The binder covered a surface of a bacterial DUF4440 domain-containing protein where several strands met a helix and neighboring loops. This surface combined exposed arginines, a stretch of small and polar residues, and a hydrophobic patch. All structures and outcomes described here were computed, and experiments might show different effects.

Target sequence: MKNRFIKFTAGIFIMSLLLSYTVNAQKNDREMILSQIETLFDGMRAGDSSAVSKVFSSDATMQSISKDREGNTRISQGSLSGFKNAVATPRNDILDERVGKIQINIDDNLATAWVPYSFYVGDNFSHCGVNSFQFAKTSEGWMAISIVDTRRRTECIEEL

Starting binder sequence: EKITEEEYYDYADRLFDKTEYYRKIKDKSEEDKKKYELYESAFFYLQMVGNVEKEEIEKVFKQ

The two are predicted to dock like this:
Amino acid sequence: MKNRFIKFTAGIFIMSLLLSYTVNAQKNDREMILSQIETLFDGMRAGDSSAVSKVFSSDATMQSISKDREGNTRISQGSLSGFKNAVATPRNDILDERVGKIQINIDDNLATAWVPYSFYVGDNFSHCGVNSFQFAKTSEGWMAISIVDTRRRTECIEEL
Amino acid sequence: EKITEEEYYDYADRLFDKTEYYRKIKDKSEEDKKKYELYESAFFYLQMVGNVEKEEIEKVFKQ
Repeated sequence: MKNRFIKFTAGIFIMSLLLSYTVNAQKNDREMILSQIETLFDGMRAGDSSAVSKVFSSDATMQSISKDREGNTRISQGSLSGFKNAVATPRNDILDERVGKIQINIDDNLATAWVPYSFYVGDNFSHCGVNSFQFAKTSEGWMAISIVDTRRRTECIEEL
Repeated sequence: EKITEEEYYDYADRLFDKTEYYRKIKDKSEEDKKKYELYESAFFYLQMVGNVEKEEIEKVFKQ
């Protein structure tokens, strides 16, 4: 009787710990991805290109979708080194990416983040669009493996 | 002196063309790699900032 009661109580306790762990892990994953996005944009505000390396995997791809002077779709290839150089360039005004409502979807070790944005240099508007991130959960944590953005100077998304 | 809206689109087209030219070179020389990095970084910077100093962007084309 006593040993069966102890084993039954231990089984209930172990199941409760497993459920708590999985709920905390899912909440933790979302918070980690949001923290990476914040780290990137705070790094840009600080002129700290090391933030780019903390958020992006070394093989990450970067593309931008915009319009050329004639209104035709332009797909531009970027690089982490180009982005780091731009962030690290000394300046008197802040590179300020202001974001709307972030939508995150997670499937196991893959996540996407849809990040509406308006970009300011100090108080001056520069451009707006959406950042479409893909994240992978690696041994180093959640790392961005690709970003594709739209860039336009009108018709911005006005929601937070 | 900051670039104007019209100048922005002109510089963006010119930097895109330079960046694509060097990106598509097979077996780049060390000079080709330096030119690619130069134009690609300037293009990224122009698109990110928008109202850059004209003197700074013109220096890129003088390299």

In the starting model, helix 1 of the 63-residue binder lay along target R69, R74 and R153. Helix 2 crossed target S76 through A86 and reached L95, F119 and S126. Each candidate was made from, and compared with, the parent sequence, meaning the best design up to that point.

The first candidate carried Q47E in helix 2, where the glutamine lay against target R151 and its backbone hydrogen-bonded to H127. With Q47E, the predicted association with the target seemed to hold. The glutamate kept both contacts and added a hydrogen bond to target S66, but formed no salt bridge with R151. The added charge brought no evident benefit, and the parent was retained.

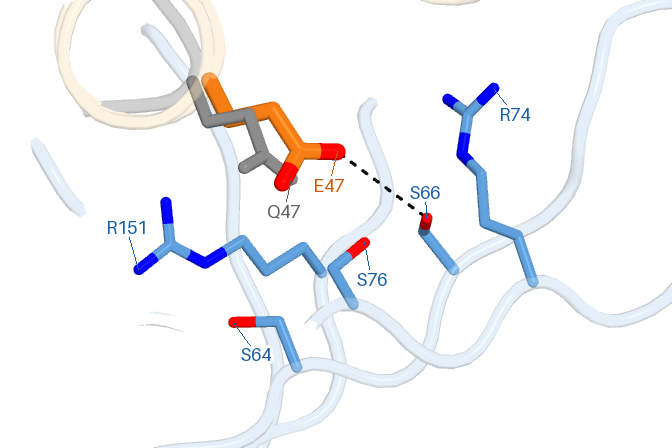
Q47E near target S66, S76 and R151, with the old side chain in gray, the new one in orange and target residues in blue. Here and below, any dashes link polar atoms that lie close in one sampled model; the text goes by what most predictions agree on, which may be fewer bonds.

The next candidate combined Y9W/F16V/M48R. In helix 1, Y9 had contacted target R69 and R153, and F16 had covered R74 and S76. In helix 2, M48 had rested among target A86, L95 and F119. The variant's modelled grip was far looser than before, and it was discarded. Its position on the target could not be established reliably. Placing a charge in a hydrophobic patch was a plausible cause, although M48R could not be separated from the other mutations.

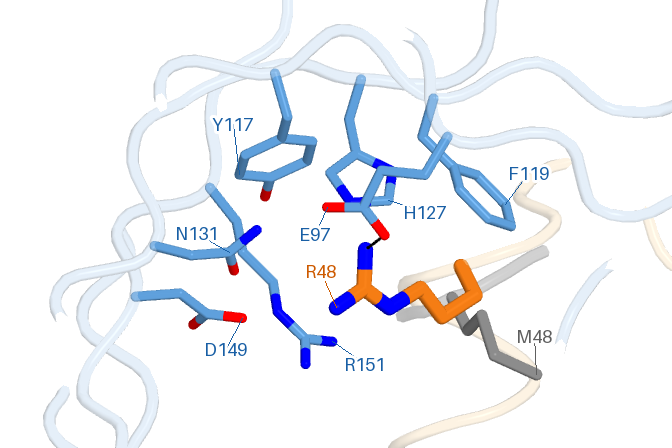
M48R with target E97, Y117, F119, D149 and R151.

Y8E/R23W/E40N altered both of these helices. Y8 had leaned on target R153 and R23 on Q77, while E40 had contacted G78 and hydrogen-bonded to the side chain and backbone of S79. The variant was predicted to bind more weakly than the parent and was set aside. E8 formed salt bridges with target R151 and R153, but W23 found no stable partner and N40 only grazed Q77 through S79. The lost interactions, including the hydrogen bonds to S79, may have outweighed the new ion pairs.

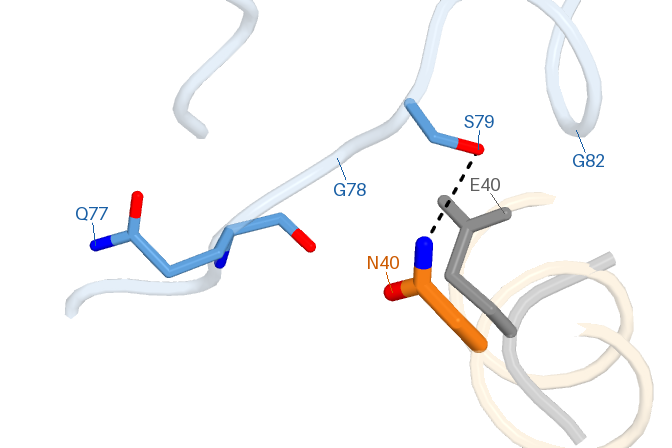
E40N beside target Q77, G78, S79 and G82.

Y8W/Y9Q/R23T was confined to helix 1, replacing the tyrosines next to target R153 and R69 and the arginine next to Q77. With these mutations, the computed association seemed to deteriorate, and the parent stood. The binder's placement was too uncertain to assign new contacts, leaving the cause unresolved.

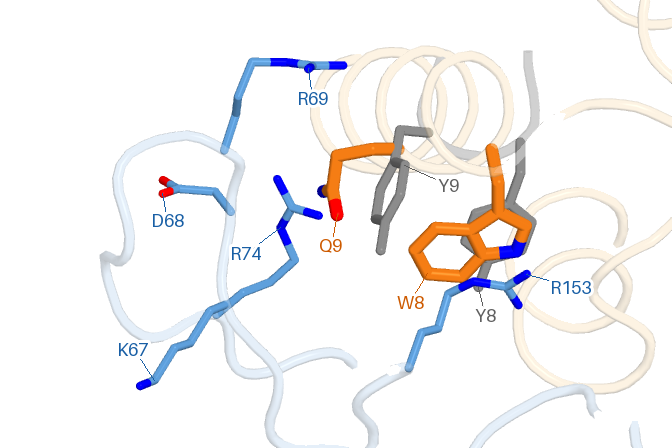
Y9Q and Y8W near target D68, R69, R74 and R153.

E40L exchanged the helix 2 glutamate that hydrogen-bonded to target S79 for a nonpolar residue. The variant's predicted grip was looser than before, so it was not kept. Leucine touched target G78 and S79 but could not accept hydrogen bonds from the serine's hydroxyl or backbone. This suggested that nonpolar contact was a poor substitute for polar pairing at this loop.

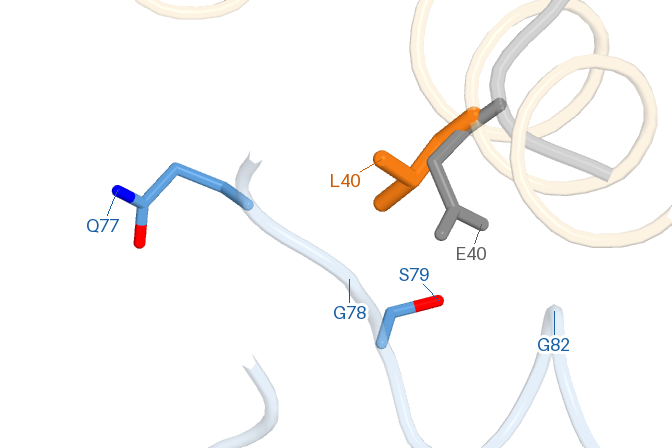
E40L next to target G78, S79 and G82.

F44Q, one helical turn further along, replaced a ring that lay against target M62, G78, G82 and F83. The variant was expected to bind more strongly and became the parent sequence. Glutamine stayed in contact with target G82 and F83 and added a hydrogen bond to the S79 backbone, while binder E40 settled against S79 and M48 reached F83. Although the site looked hydrophobic, its edge offered exposed backbone, which an amide probably satisfied better than a ring could.

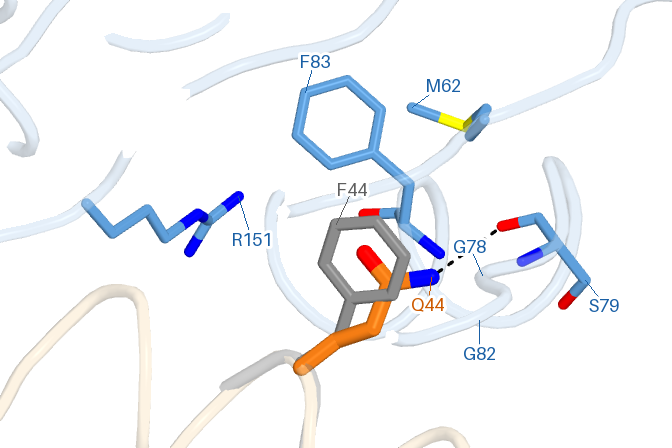
F44Q among target M62, G78, S79, G82 and F83.

V49T introduced a hydroxyl in helix 2, where valine touched target R91 and V121 and made a backbone hydrogen bond to S126. With V49T, the modelled association seemed to hold, and the parent was unchanged. Threonine kept the V121 and S126 contacts but lost R91, while the backbone of binder G50 gained hydrogen bonds to target S126 and R153. Its valine-like branched shape probably explained the tolerance.

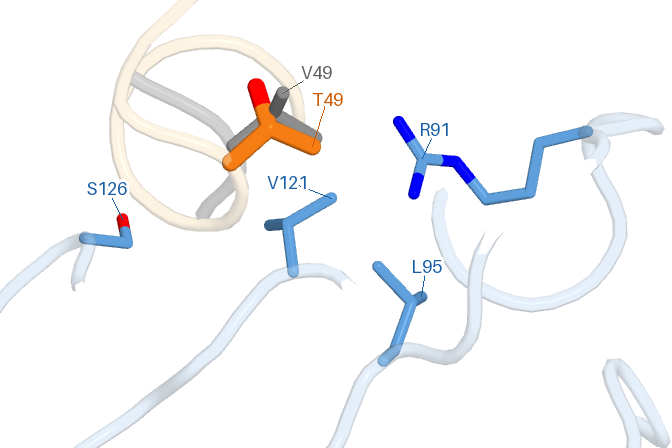
V49T with target R91, L95, V121 and S126.

D27N removed a charge from a binder loop residue that had no persistent contact with the target. The variant's computed grip was no tighter or looser than before, and it was not adopted. Asparagine also stayed clear of the target, consistent with a position outside the interface.

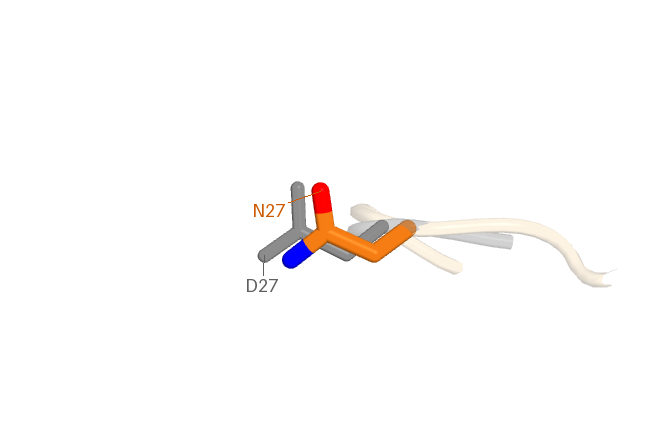
D27N, with no target residue close enough to be drawn.

E20D shortened a helix 1 glutamate that only brushed target Q77. The variant was predicted to bind more weakly than the parent and was dropped. Aspartate made no lasting contact, but so marginal a loss did not readily explain the result. The lower helix propensity of aspartate may have contributed.

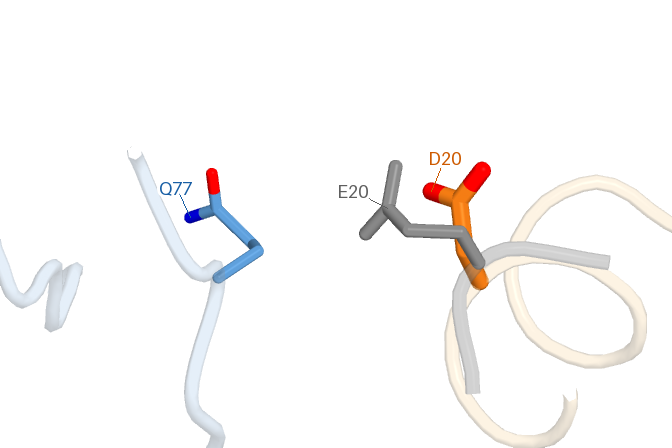
E20D near target Q77.

I25V trimmed a methyl group from a binder loop residue with no regular partner on the target. With I25V, the predicted association seemed to hold, and the parent was kept. Valine likewise remained off the interface, where a conservative change presumably mattered little.

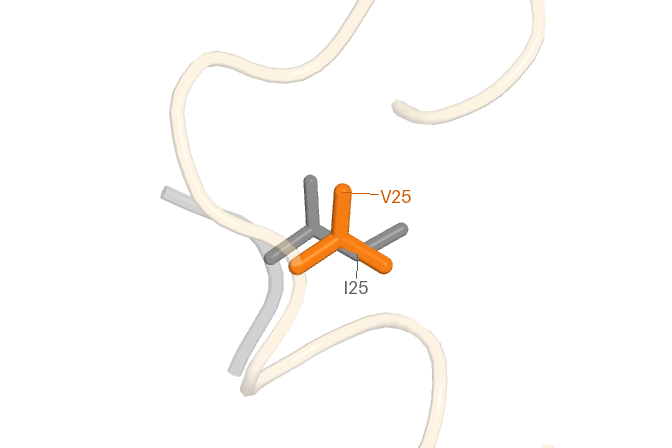
I25V, with no target residue within drawing range.

Y9P placed proline in helix 1, where the parent's tyrosine now only skimmed target K67, R69 and R153. The variant's modelled grip was no tighter or looser than before, and it was not carried forward. Proline rested against target R69, and binder D13 gained a hydrogen bond to that arginine's backbone, while V49 lost contact with target V121. The aromatic ring therefore appeared dispensable in this parent, even when replaced by a residue that often disrupts helices.

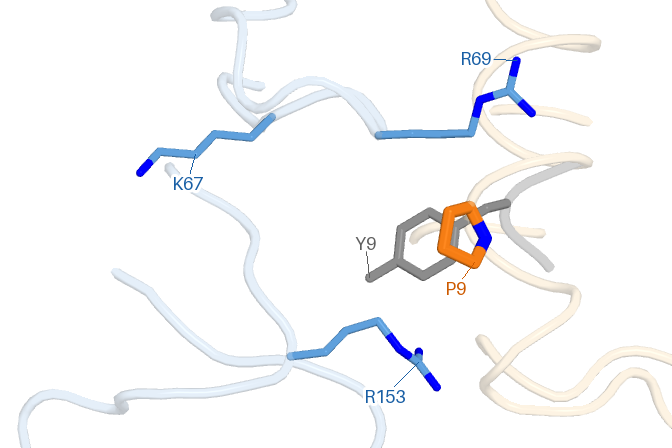
Y9P with target K67, R69 and R153.

Y8F/D13S/F43Q followed. In helix 1, Y8 had lain against target R153 and D13 had formed a salt bridge with R74, while F43 in helix 2 had covered S76. The variant was expected to bind more strongly, and it became the parent sequence with all three mutations.

S13 hydrogen-bonded to target R74, whereas F8 made only slight contact with R153, as did Q43 with S76 and Q77. Binder Y9 gained contact with target D68, and the Q47 backbone bonded to R151, but E5 lost its salt bridge with R153 and M48 its contact with A86. Glutamine may have suited the polar strand better than phenylalanine, but the contacts did not clearly explain the gain, and no single mutation could be credited.

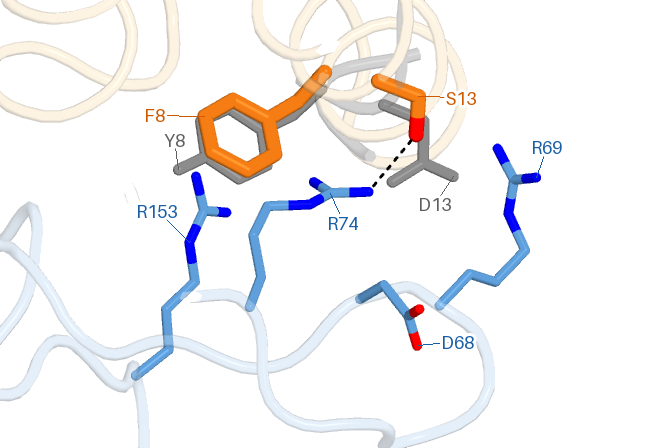
D13S and Y8F with target D68, R69, R74 and R153.

S41F put a large ring in helix 2 in place of a serine that hydrogen-bonded to target N85. With S41F, the computed association seemed to hold, and the serine was retained. Phenylalanine lay across target N85 and A86. Binder M48 regained target A86 but lost M44, and binder D10 lost its salt bridge with R69. The added packing apparently offset the lost interactions without exceeding them.

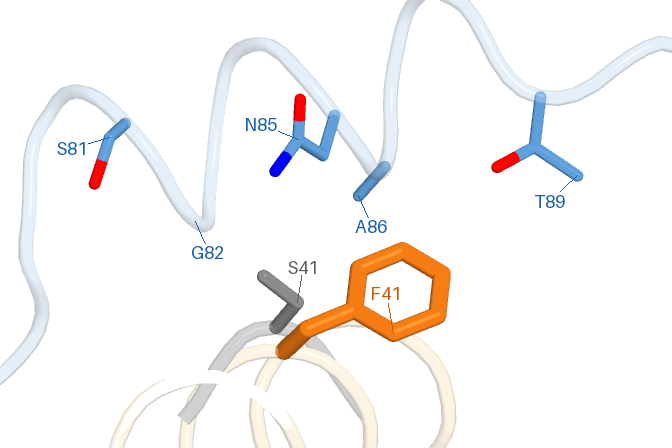
S41F beside target G82, N85, A86 and T89.

S13D restored the original aspartate in helix 1, replacing the serine that hydrogen-bonded to target R74. The variant's predicted grip was no tighter or looser than before, so S13 stayed. Aspartate formed salt bridges with target R69 and R74, whose benefit may have been cancelled by the cost of stripping water from charged groups. This reversion also suggested that the earlier gain owed more to Y8F, F43Q or both than to D13S.

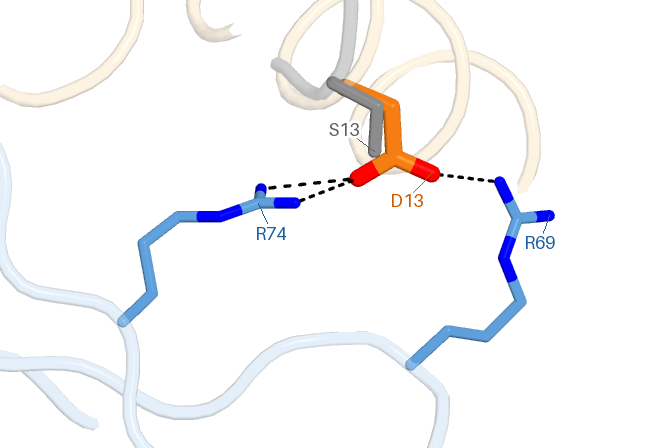
S13D with target R69 and R74.

Y9E/R23W/E56M spanned helices 1 and 3. Y9 had contacted target D68 and R69, R23 had leaned on Q77, and E56 had lightly touched T89. The variant was predicted to bind more weakly than the parent and was rejected. E9 only grazed target R69, W23 lay against Q77, and M56 had no consistent partner. Binder Q43 gained a hydrogen bond to the Q77 backbone, but E6 lost its backbone bond to R69. Reduced contact around R69 was one possible cause, and the loss of R23 another.

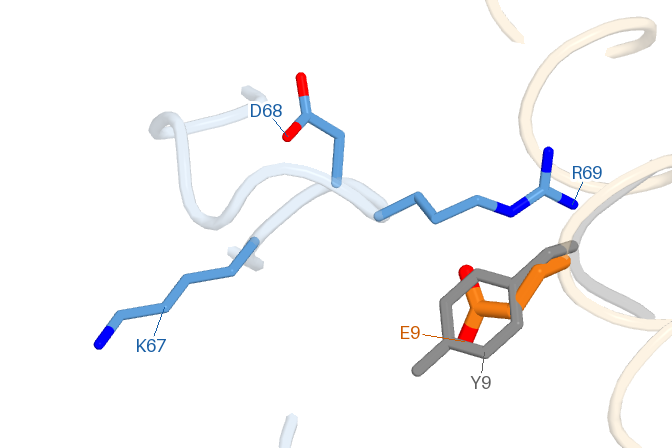
Y9E near target K67, D68 and R69.

F16H substituted a smaller, polar ring for the helix 1 phenylalanine covering target R74 and S76. With F16H, the modelled association seemed to hold, and the parent remained. Histidine kept the R74 contact but no longer reached S76, and binder V49 lost target V121. A flat ring against the arginine may have been sufficient here.

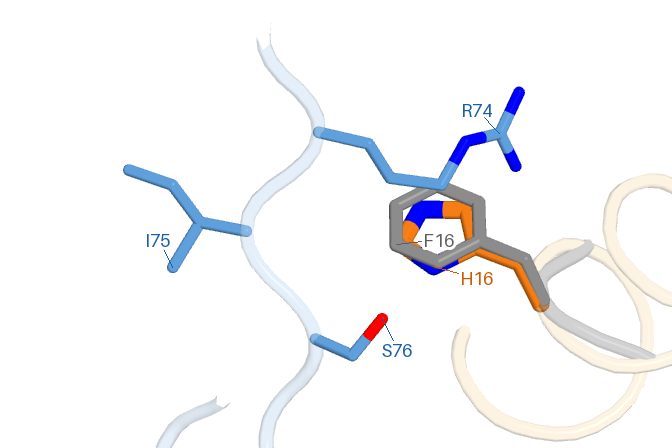
F16H with target R74, I75 and S76.

E40D shortened the helix 2 glutamate that touched target G78 and S79 and hydrogen-bonded to the latter. The variant's predicted grip was tighter than before, and it became the parent sequence. Aspartate gave up G78 but kept the bonds to both the side chain and backbone of S79. Binder Q47 gained a hydrogen bond to target S76, and M48 traded F83 for A86. The shorter carboxylate probably held the same bonds with less flexibility to lose. Leucine and asparagine, the latter tested only in combination, had both lacked the charge and failed to keep those bonds.

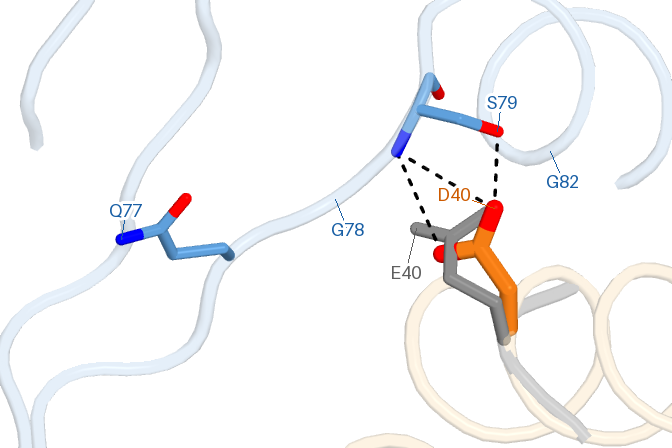
E40D beside target Q77, G78, S79 and G82.

The best design overall carried Y8F/D13S/E40D/F43Q/F44Q. It was predicted to bind far better than the starting binder, and its interface was modelled with confidence.

Final binder sequence: EKITEEEFYDYASRLFDKTEYYRKIKDKSEEDKKKYELYDSAQQYLQMVGNVEKEEIEKVFKQ

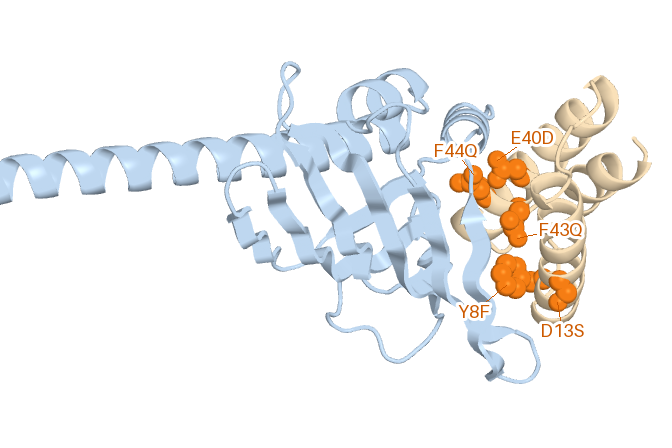
The final complex, with the target in pale blue, the binder in pale orange and side chains that differ from the start as orange spheres.

Taken together, the predictions favored a helix 2 that paired polar side chains with the target's S79 loop, ideally a short carboxylate at binder position 40 and a glutamine at 44. Further along, binder M48 occupied the hydrophobic patch of target M44, A86, L95 and F119, and Y45 met A86, T89 and R91, although neither was varied alone. Position 49 accepted either small branched residue tested, with its backbone bonded to target S126. On helix 1, the models supported a ring at position 16 against target R74 and either serine or aspartate at 13. Phenylalanine at 8 and glutamine at 43 were favored only as part of a combination.

The predictions argued against leucine at binder position 40 and against shortening E20. They also counseled caution over placing a charge at 48 or replacing R23, changes seen only in combinations with weaker predicted binding. Extra salt bridges to the target's arginines and added bulk at position 41 brought no computed gain, whereas well-placed hydrogen bonds to target S79 accompanied both single mutations that did.